User: The target is a heavy-metal-associated domain-containing protein from a Kiritimatiellia bacterium.

Target sequence: MMKFTPKTLIFMVSLIAASTGCYRNDTRTLVFDVPALRSQACSDSLQNAMKMIDGVQTVEADLAQGKLTVTFDGLKLGIKNVEYVILGAGFDVNGSPGVASAKAQLPPECR

Starting nanobody binder, numbered sequentially along the chain: DVQLVESGGGLVQPGGSLRLSCAASESTISGYSLAWYRQGPGEQRELVAVINSKGSTLYADSVKGRFTISRDNAKNMVYLLMSNLRPEDTAVYYCNRYYMGPWGQGTQVTVSS

This is the structural model for those sequences.
């Protein structure tokens, strides 16, 4: 019986290149595992949802690996907030299932 | 620390209209994306509509064309105008920041003939 879970691997700590904590700059870059992110149509759907988030600075998709790299303002957003938006758009992320009603509205190749 | 309180729910006949309100009390909403969610009996909580700080909107397909989200930053209010209501719109409606967080009590909307 395997005792590690995919979610344990999900907490890959992103590299924080923060200059200092004293200047109230907490820019964070994290990679999210989004297996269905394999076509431009899927990327466009996810980018539309992500652009609605205040505090996200950049969003880069790696369609070959199904990974999403998000740079965001850590003073406004936590990791879980970004995950919830991805799940709410209908995408599985880091082993957690996307919201089923949203997934049904995605292009078929993204389900 | 923003506290969001939903109101305006009620019993309405199919085809009717309601306007839900979401009042922020402790701080301004002007820099945040705000959203309405709903949860029907035995269902997952689902996104209904989002409005970002610049006024752009996004709707679930199931409500597109029938529901309208709006915001009044001066009054610290977010609204959901629901038109042409159907029985499947029956749910507890929640207002929150668009990245989901602690949930309030919500406001019940029941669409029944």
């Amino acid at each position: 019986m395997m005792k590690f879970t995919p979610k344990t691997l999900i907490f890959m700590v992103s590299l924080i290149a923060a200059s200092t904590g004293c200047y109230r700059n907490d820019t964070r870059t994290l990679v999210f595992d989004v297996p269905a992110l394999r076509s431009q149509a899927c990327s466009d759907s996810l980018q539309n949802a992500m652009k609605m988030i205040d505090g996200v600075q950049t969003v880069e998709a790696d369609l070959a690996q199904g990974k999403l790299t998000v740079t965001f303002d850590g003073l406004k957003l936590g990791i879980k907030n970004v995950e919830y938006v991805i799940l709410g758009a209908g995408f599985d992320v880091n082993g957690s299932p996307g919201v089923a009603s949203a997934k049904a509205q995605l292009p078929p190749e993204c389900r | 620390d923003v506290q969001l309180v939903e109101s305006g729910g009620g019993l309405v006949q199919p085809g009717g209209s309601l306007r839900l309100s979401c009042a922020a009390s402790e701080s301004t909403i002007s820099g945040y994306s705000l959203a309405w969610y709903r949860q029907g009996p035995g269902e997952q909580r689902e996104l209904v509509a989002v409005i970002n700080s610049k006024g752009s909107t996004l709707y679930a397909d199931s409500v597109k064309g029938r529901f309208t989200i709006s915001r009044d930053n001066a009054k610290n209010m977010v609204y959901l105008l629901m038109s042409n209501l159907r029985p499947e719109d029956t749910a507890v409606y929640y207002c929150n920041r668009y990245y989901m967080g602690p949930w309030g009590q919500g406001t019940q909307v029941t669409v029944s003939s």

All structures and binding effects here are computed estimates, not yet confirmed by experiment.

Briefly: T57Y and binding?

Reply: Essentially no predicted effect. Thr57, in the binder's CDR2, only grazes the target's Met52, and the much larger tyrosine does no more. The binder's Tyr99 picks up packing against the target's Val85 and Gly88, but with no evident benefit. The starting design remains the baseline.

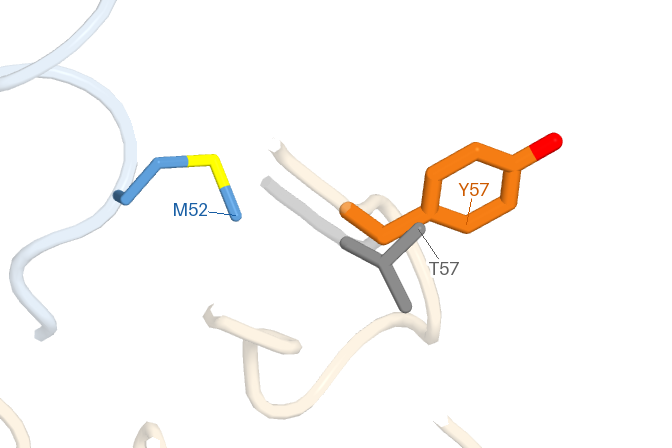
T57Y beside the target's Met52, with the old side chain in gray, the new one in orange and target residues in blue. These views use one predicted model apiece and draw its polar contacts as dashes; the text follows the consensus of the predictions, so the two can differ.

User: Does Y98D compromise recognition of the target?

Reply: Yes, recognition is predicted to suffer. Tyr98, in CDR3, hydrogen-bonds to the backbone of the target's Ala49 and rests against its Met52, Ile53 and Val85. With aspartate, the complex has no reliable modelled pose. A short, charged side chain is probably a poor match for this nonpolar patch, where it would have to shed water with little in return. Tyr98 stays.

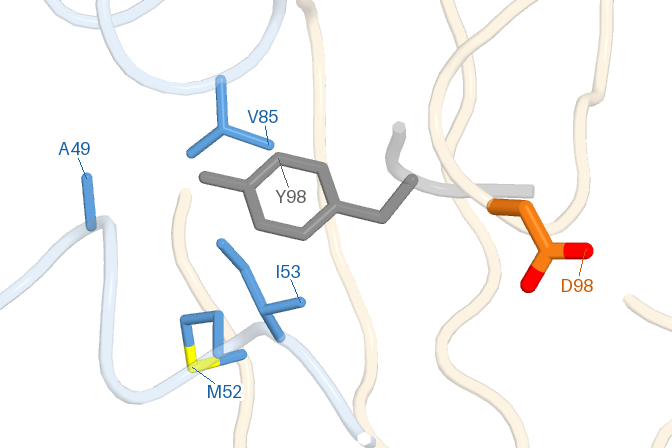
Y98D, laid onto the earlier design's pose, with the target's Ala49, Met52, Ile53 and Val85.

User: What consequence does Y99Q have for binding?

Reply: Little or none is predicted. Tyr99, also in CDR3, lies against the target's Leu77 and Asn81, and its backbone hydrogen-bonds to Asn81. Glutamine trades those contacts for packing on the target's helical Tyr84 and Val85. The exchange seems roughly even, which suggests that an aromatic ring is not essential here in this design. The baseline keeps Tyr99.

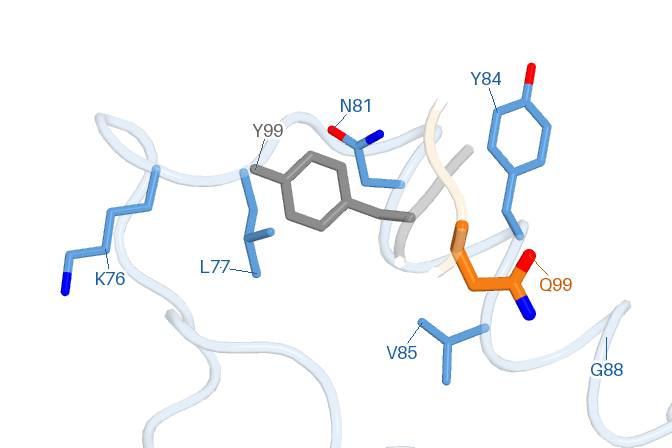
Y99Q with the target's Lys76, Leu77, Asn81, Tyr84, Val85 and Gly88.

User: Briefly: T57F and binding?

Reply: Predicted binding is about the same. Phenylalanine, like threonine and tyrosine, merely brushes the target's Met52. This CDR2 position appears too peripheral for a ring to find useful packing, with or without a hydroxyl, and the substitution is not kept.

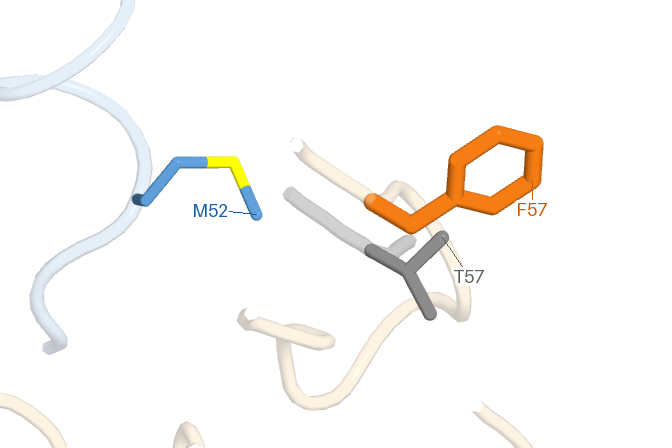
T57F next to the target's Met52.

User: Does L58Y compromise recognition?

Reply: Yes, the mutant is expected to bind less well. Leu58, in CDR2, packs against the target's Met52, and so does tyrosine. The binder even adds packing elsewhere, with Glu46 on the target's Ser101 and Tyr99 on its Val85 and Gly88, so the contacts do not explain the decline. A rigid ring may simply fit beside the methionine less comfortably than leucine does. Leu58 is retained.

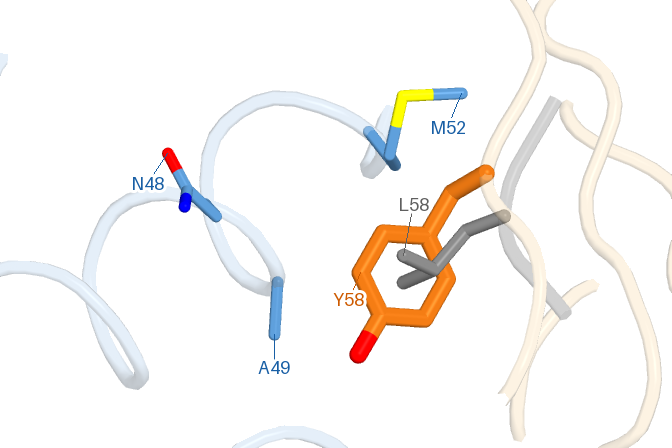
L58Y with the target's Asn48, Ala49 and Met52.

User: What does G31K do to binding?

Reply: Binding is predicted to become stronger. Gly31, in CDR1, sits at the fringe of the target's Asp54 and Lys76, and the new lysine makes only glancing contact with Asp54. No salt bridge appears to account for the gain. One possibility is a longer-range attraction between the added positive charge and the acidic Asp54. The G31K mutant becomes the baseline.

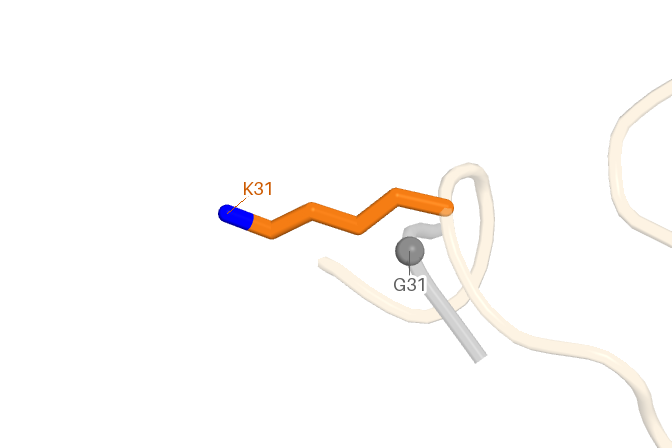
G31K, with no target residue close enough to be drawn.

User: Briefly: N52I and binding?

Reply: It impairs predicted binding severely. The binder's Asn52, in CDR2, lies against the target's Met52, and with isoleucine no dependable pose emerges. A hydrophobic residue might seem a natural partner for methionine, but isoleucine branches close to the backbone and cannot make asparagine's side-chain hydrogen bonds. Either difference could disturb the loop or its fit. The baseline keeps Asn52.

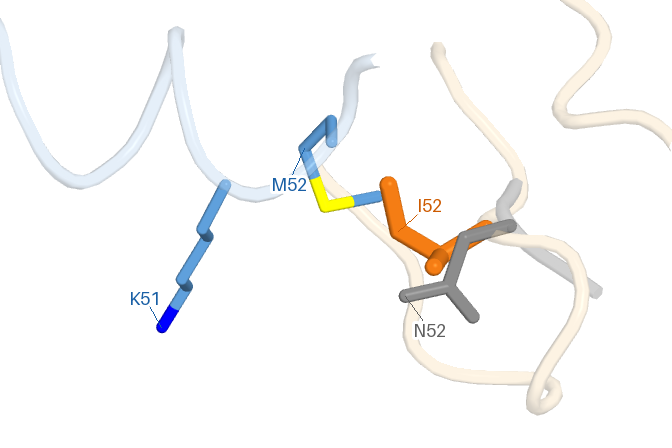
N52I, laid onto the earlier design's pose, with the target's Lys51 and Met52.

User: Is recognition compromised by L58G?

Reply: Yes, and heavily, according to the prediction. In the current baseline, Leu58 covers the target's Ala49 as well as Met52. Glycine removes that side chain and loosens the backbone, and the mutant cannot be placed on the target with confidence. Since tyrosine also does worse, the position seems to want a nonpolar side chain of about leucine's size and shape. Leu58 stays.

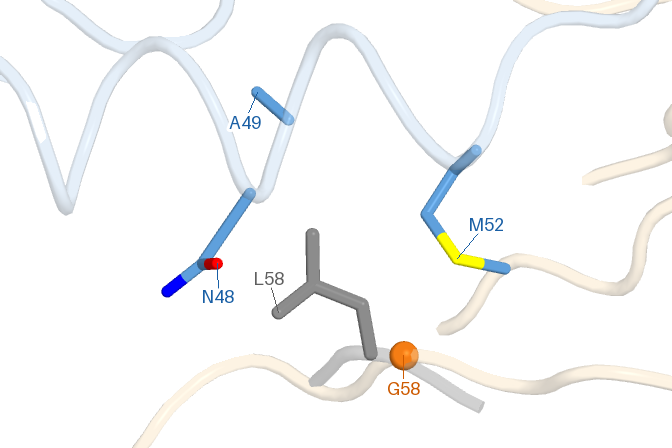
L58G with the target's Asn48, Ala49 and Met52.

User: What consequence does Y32K have for binding?

Reply: The modelled binding becomes stronger. Tyr32, in CDR1, has only slight contact with the target's Asp54, and the same is true of lysine, so direct contacts offer no explanation. This is a second positive charge placed near that aspartate, which fits the idea of a general electrostatic attraction without proving it. The baseline now carries G31K + Y32K.

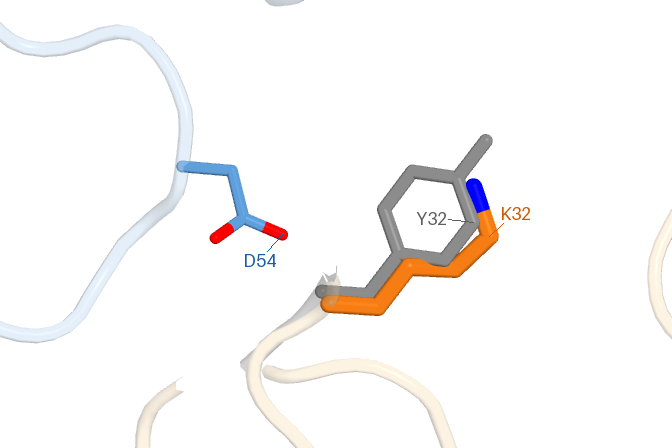
Y32K near the target's Asp54.

User: Briefly: Y98M and binding?

Reply: A large predicted loss. Methionine still reaches the target's Ile53, but gives up tyrosine's packing on Met52 and Val85 and its hydrogen bond to the Ala49 backbone. Nearby, the binder's Ser33 loses its bond to the Met52 backbone, and Tyr99 leaves Val85. New hydrogen bonds from the binder's Ser33 and Ser53 to the target's Asp54 do not make up for this. Hydrophobicity alone is apparently insufficient at position 98, so tyrosine remains.

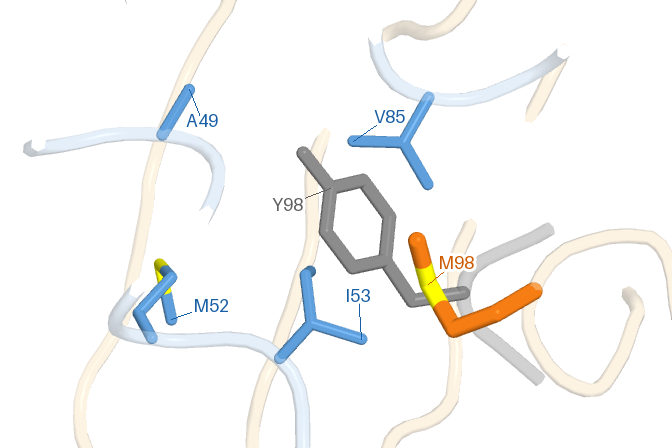
Y98M with the target's Ala49, Met52, Ile53 and Val85.

User: Does Y98V compromise recognition of the target?

Reply: Yes, predicted recognition is far poorer. Valine, too, keeps only the contact with the target's Ile53. The binder's Ser33 swaps its bond to the target's Met52 backbone for one to the Asp54 backbone, while the binder's Asn52 and Ser53 gain bonds to the Met52 backbone and Asp54, respectively. Aspartate, methionine and valine all fall short, probably because none combines a broad ring with a hydroxyl that can reach Ala49. The baseline is unchanged.

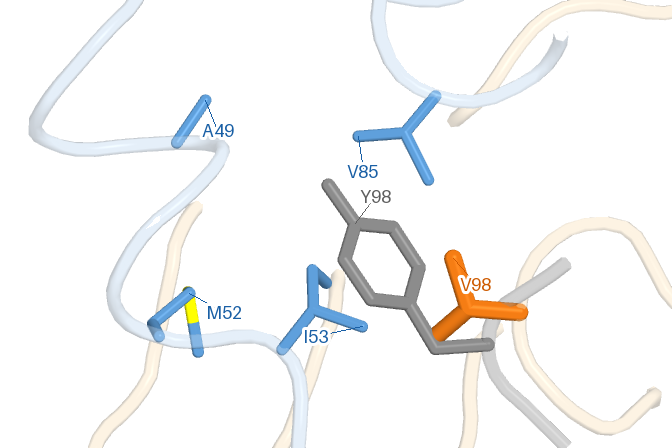
Y98V with the target's Ala49, Met52, Ile53 and Val85.

User: How does M100I affect binding?

Reply: It is predicted to strengthen it. The binder's Met100, in CDR3, nestles against Ile53 and Leu77, two hydrophobic loop residues of the target, and isoleucine has the same partners. Any advantage must be subtler than a new contact: the compact, branched side chain may fit more snugly, or lose less freedom on binding than flexible methionine. The baseline becomes G31K + Y32K + M100I.

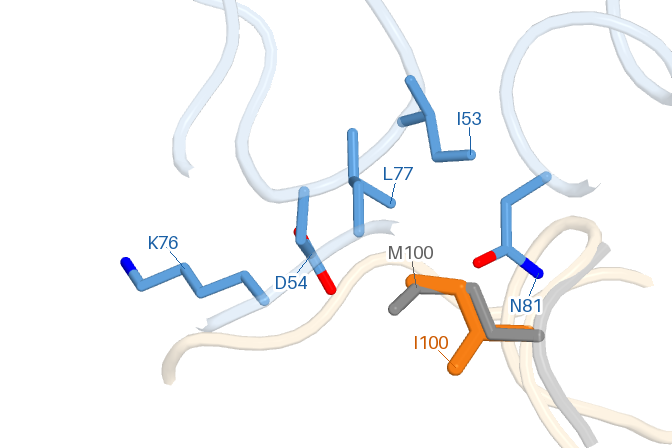
M100I with the target's Ile53, Asp54, Lys76, Leu77 and Asn81.

User: Briefly: I51V and binding?

Reply: No appreciable effect is expected. Ile51, in CDR2, hardly meets the target's Met52, and neither does valine. The substitution trims one carbon while keeping a branched, nonpolar side chain, so it probably alters little that the target encounters. It is not carried forward.

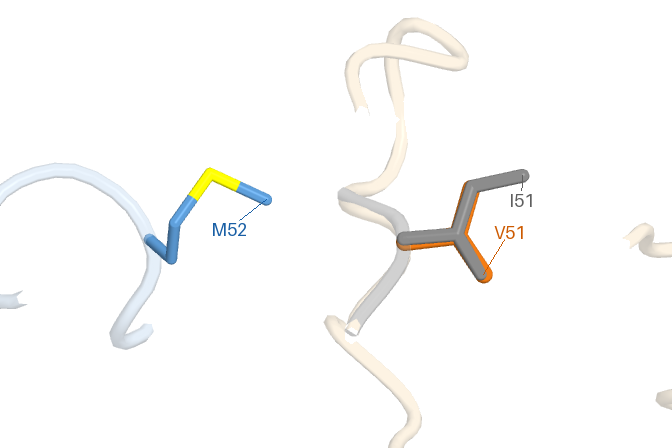
I51V near the target's Met52.

User: Does I100P compromise recognition?

Reply: Yes, the computed loss is large. Proline abandons isoleucine's partners on the target, Ile53 and Leu77, and lies against Tyr84 instead. The binder's Tyr99 moves from Tyr84 onto Ile53, Leu77 and Asn81, losing its backbone hydrogen bond to Asn81. A baseline salt bridge between the binder's Arg97 and the target's Asp54 also disappears. Proline restricts the backbone and lacks an amide hydrogen, so it likely reshapes CDR3 in a way that methionine and isoleucine do not. Ile100 stays.

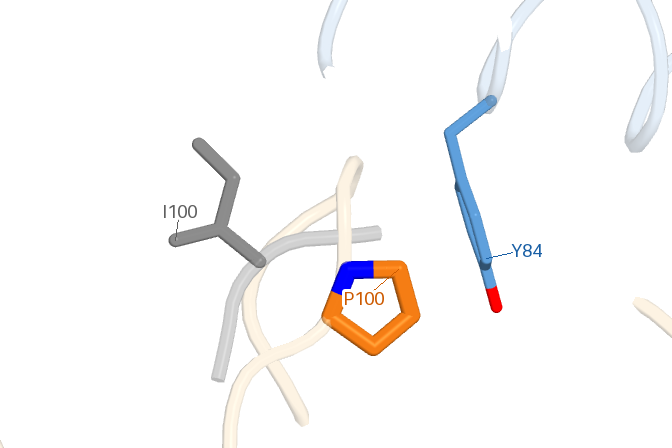
I100P with the target's Tyr84, the old binder laid onto the new pose.

User: What consequence does V50R have for binding?

Reply: Binding is predicted to become much weaker. Val50, in CDR2, is one of the binder residues packed around the target's Met52, and arginine leaves the complex without a trustworthy pose. A long, charged side chain probably cannot be accommodated in this nonpolar contact. Whatever positive charge contributes in CDR1, it does not seem to transfer to this spot. Val50 is kept.

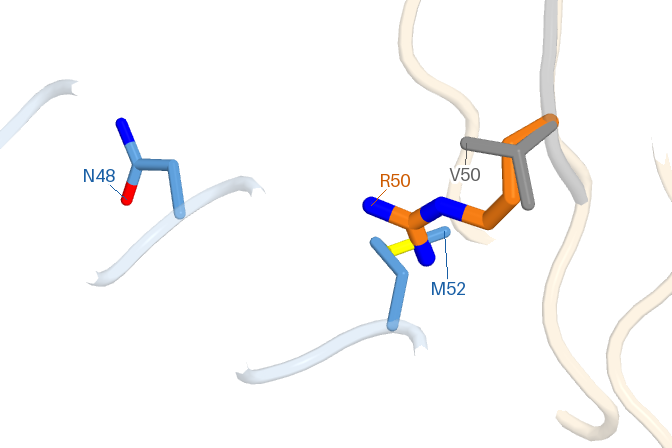
V50R, laid onto the earlier design's pose, with the target's Asn48 and Met52.

User: Briefly: K31Y and binding?

Reply: It impairs binding in the prediction. Lysine and tyrosine both just skim the target's Asp54, so the contacts do not distinguish them. Lysine has now outperformed both tiny glycine and bulky tyrosine at this CDR1 position, which points to charge rather than size as its useful feature. The baseline retains Lys31.

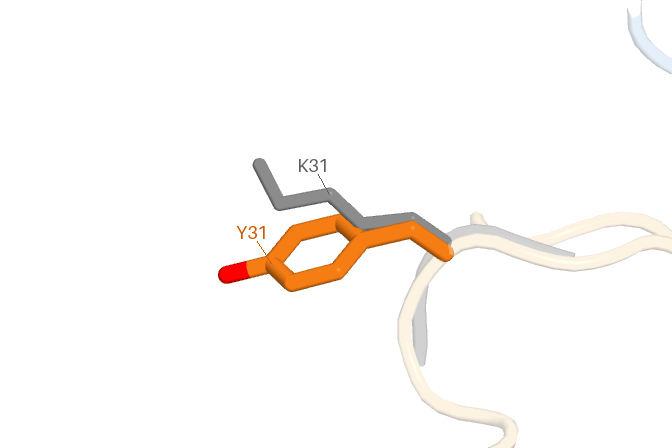
K31Y, with no target residue near enough to be drawn.

User: Does Y99F compromise recognition of the target?

Reply: Yes, modelled recognition drops sharply. In this baseline, Tyr99 packs on the target's Tyr84 and Val85 and hydrogen-bonds to Asn81 through its backbone, whereas phenylalanine only grazes Asn81. The binder also loses Arg97's salt bridge to Asp54 and Ile100's packing on Ile53 and Leu77.

That is a lot to follow from removing one hydroxyl, which has no modelled hydrogen bond to the target. Since glutamine is tolerated in the starting design, a polar tip may help position CDR3, though the two mutants have different backgrounds. Tyr99 stays.

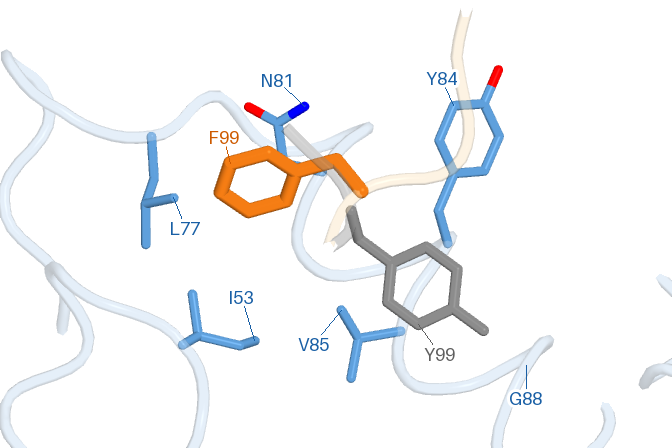
Y99F with the target's Ile53, Leu77, Asn81, Tyr84, Val85 and Gly88.

User: Which design comes out best overall?

Reply: G31K + Y32K + M100I, which is predicted to bind far better than the starting design and has a confidently modelled interface.

Final sequence: DVQLVESGGGLVQPGGSLRLSCAASESTISKKSLAWYRQGPGEQRELVAVINSKGSTLYADSVKGRFTISRDNAKNMVYLLMSNLRPEDTAVYYCNRYYIGPWGQGTQVTVSS

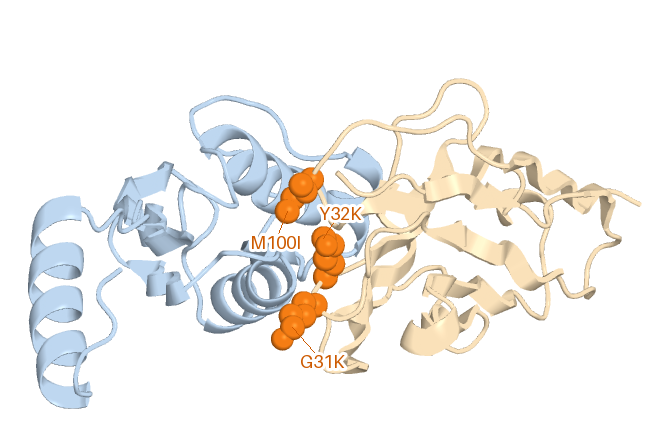
The whole final complex, with the target in pale blue, the binder in pale orange and the side chains that differ from the start as orange spheres.

User: What does this target want from a binder?

Reply: The predictions favor close packing on the nonpolar surface formed by the target's Ala49, Met52, Ile53, Leu77 and Val85. The binder's Tyr98 is central, supplying both a broad ring and a hydrogen bond to the Ala49 backbone. Beside it, position 99 does well with a polar-tipped side chain, tyrosine in the final design, and position 100 with isoleucine. In CDR2, compact Val50 and Asn52 meet the target's Met52, and medium-sized Leu58 covers Ala49.

Around the target's Asp54, the predictions favor polar and positive partners: Ser33 for hydrogen bonds, Arg97 for a salt bridge, and lysines at 31 and 32, perhaps acting at a distance. The binder's framework residues Gln44, Glu46 and Asp61 add hydrogen bonds to the target's Ala100, Ser101 and Gln105, respectively, although no mutant tests their importance.

Binder positions 51 and 57 seem indifferent to the substitutions tried. The changes to avoid, on these predictions, are charged residues in the nonpolar contacts at 50 and 98, smaller hydrophobic replacements for Tyr98, isoleucine at 52, glycine or tyrosine at 58, tyrosine in place of Lys31, phenylalanine at 99 and proline at 100.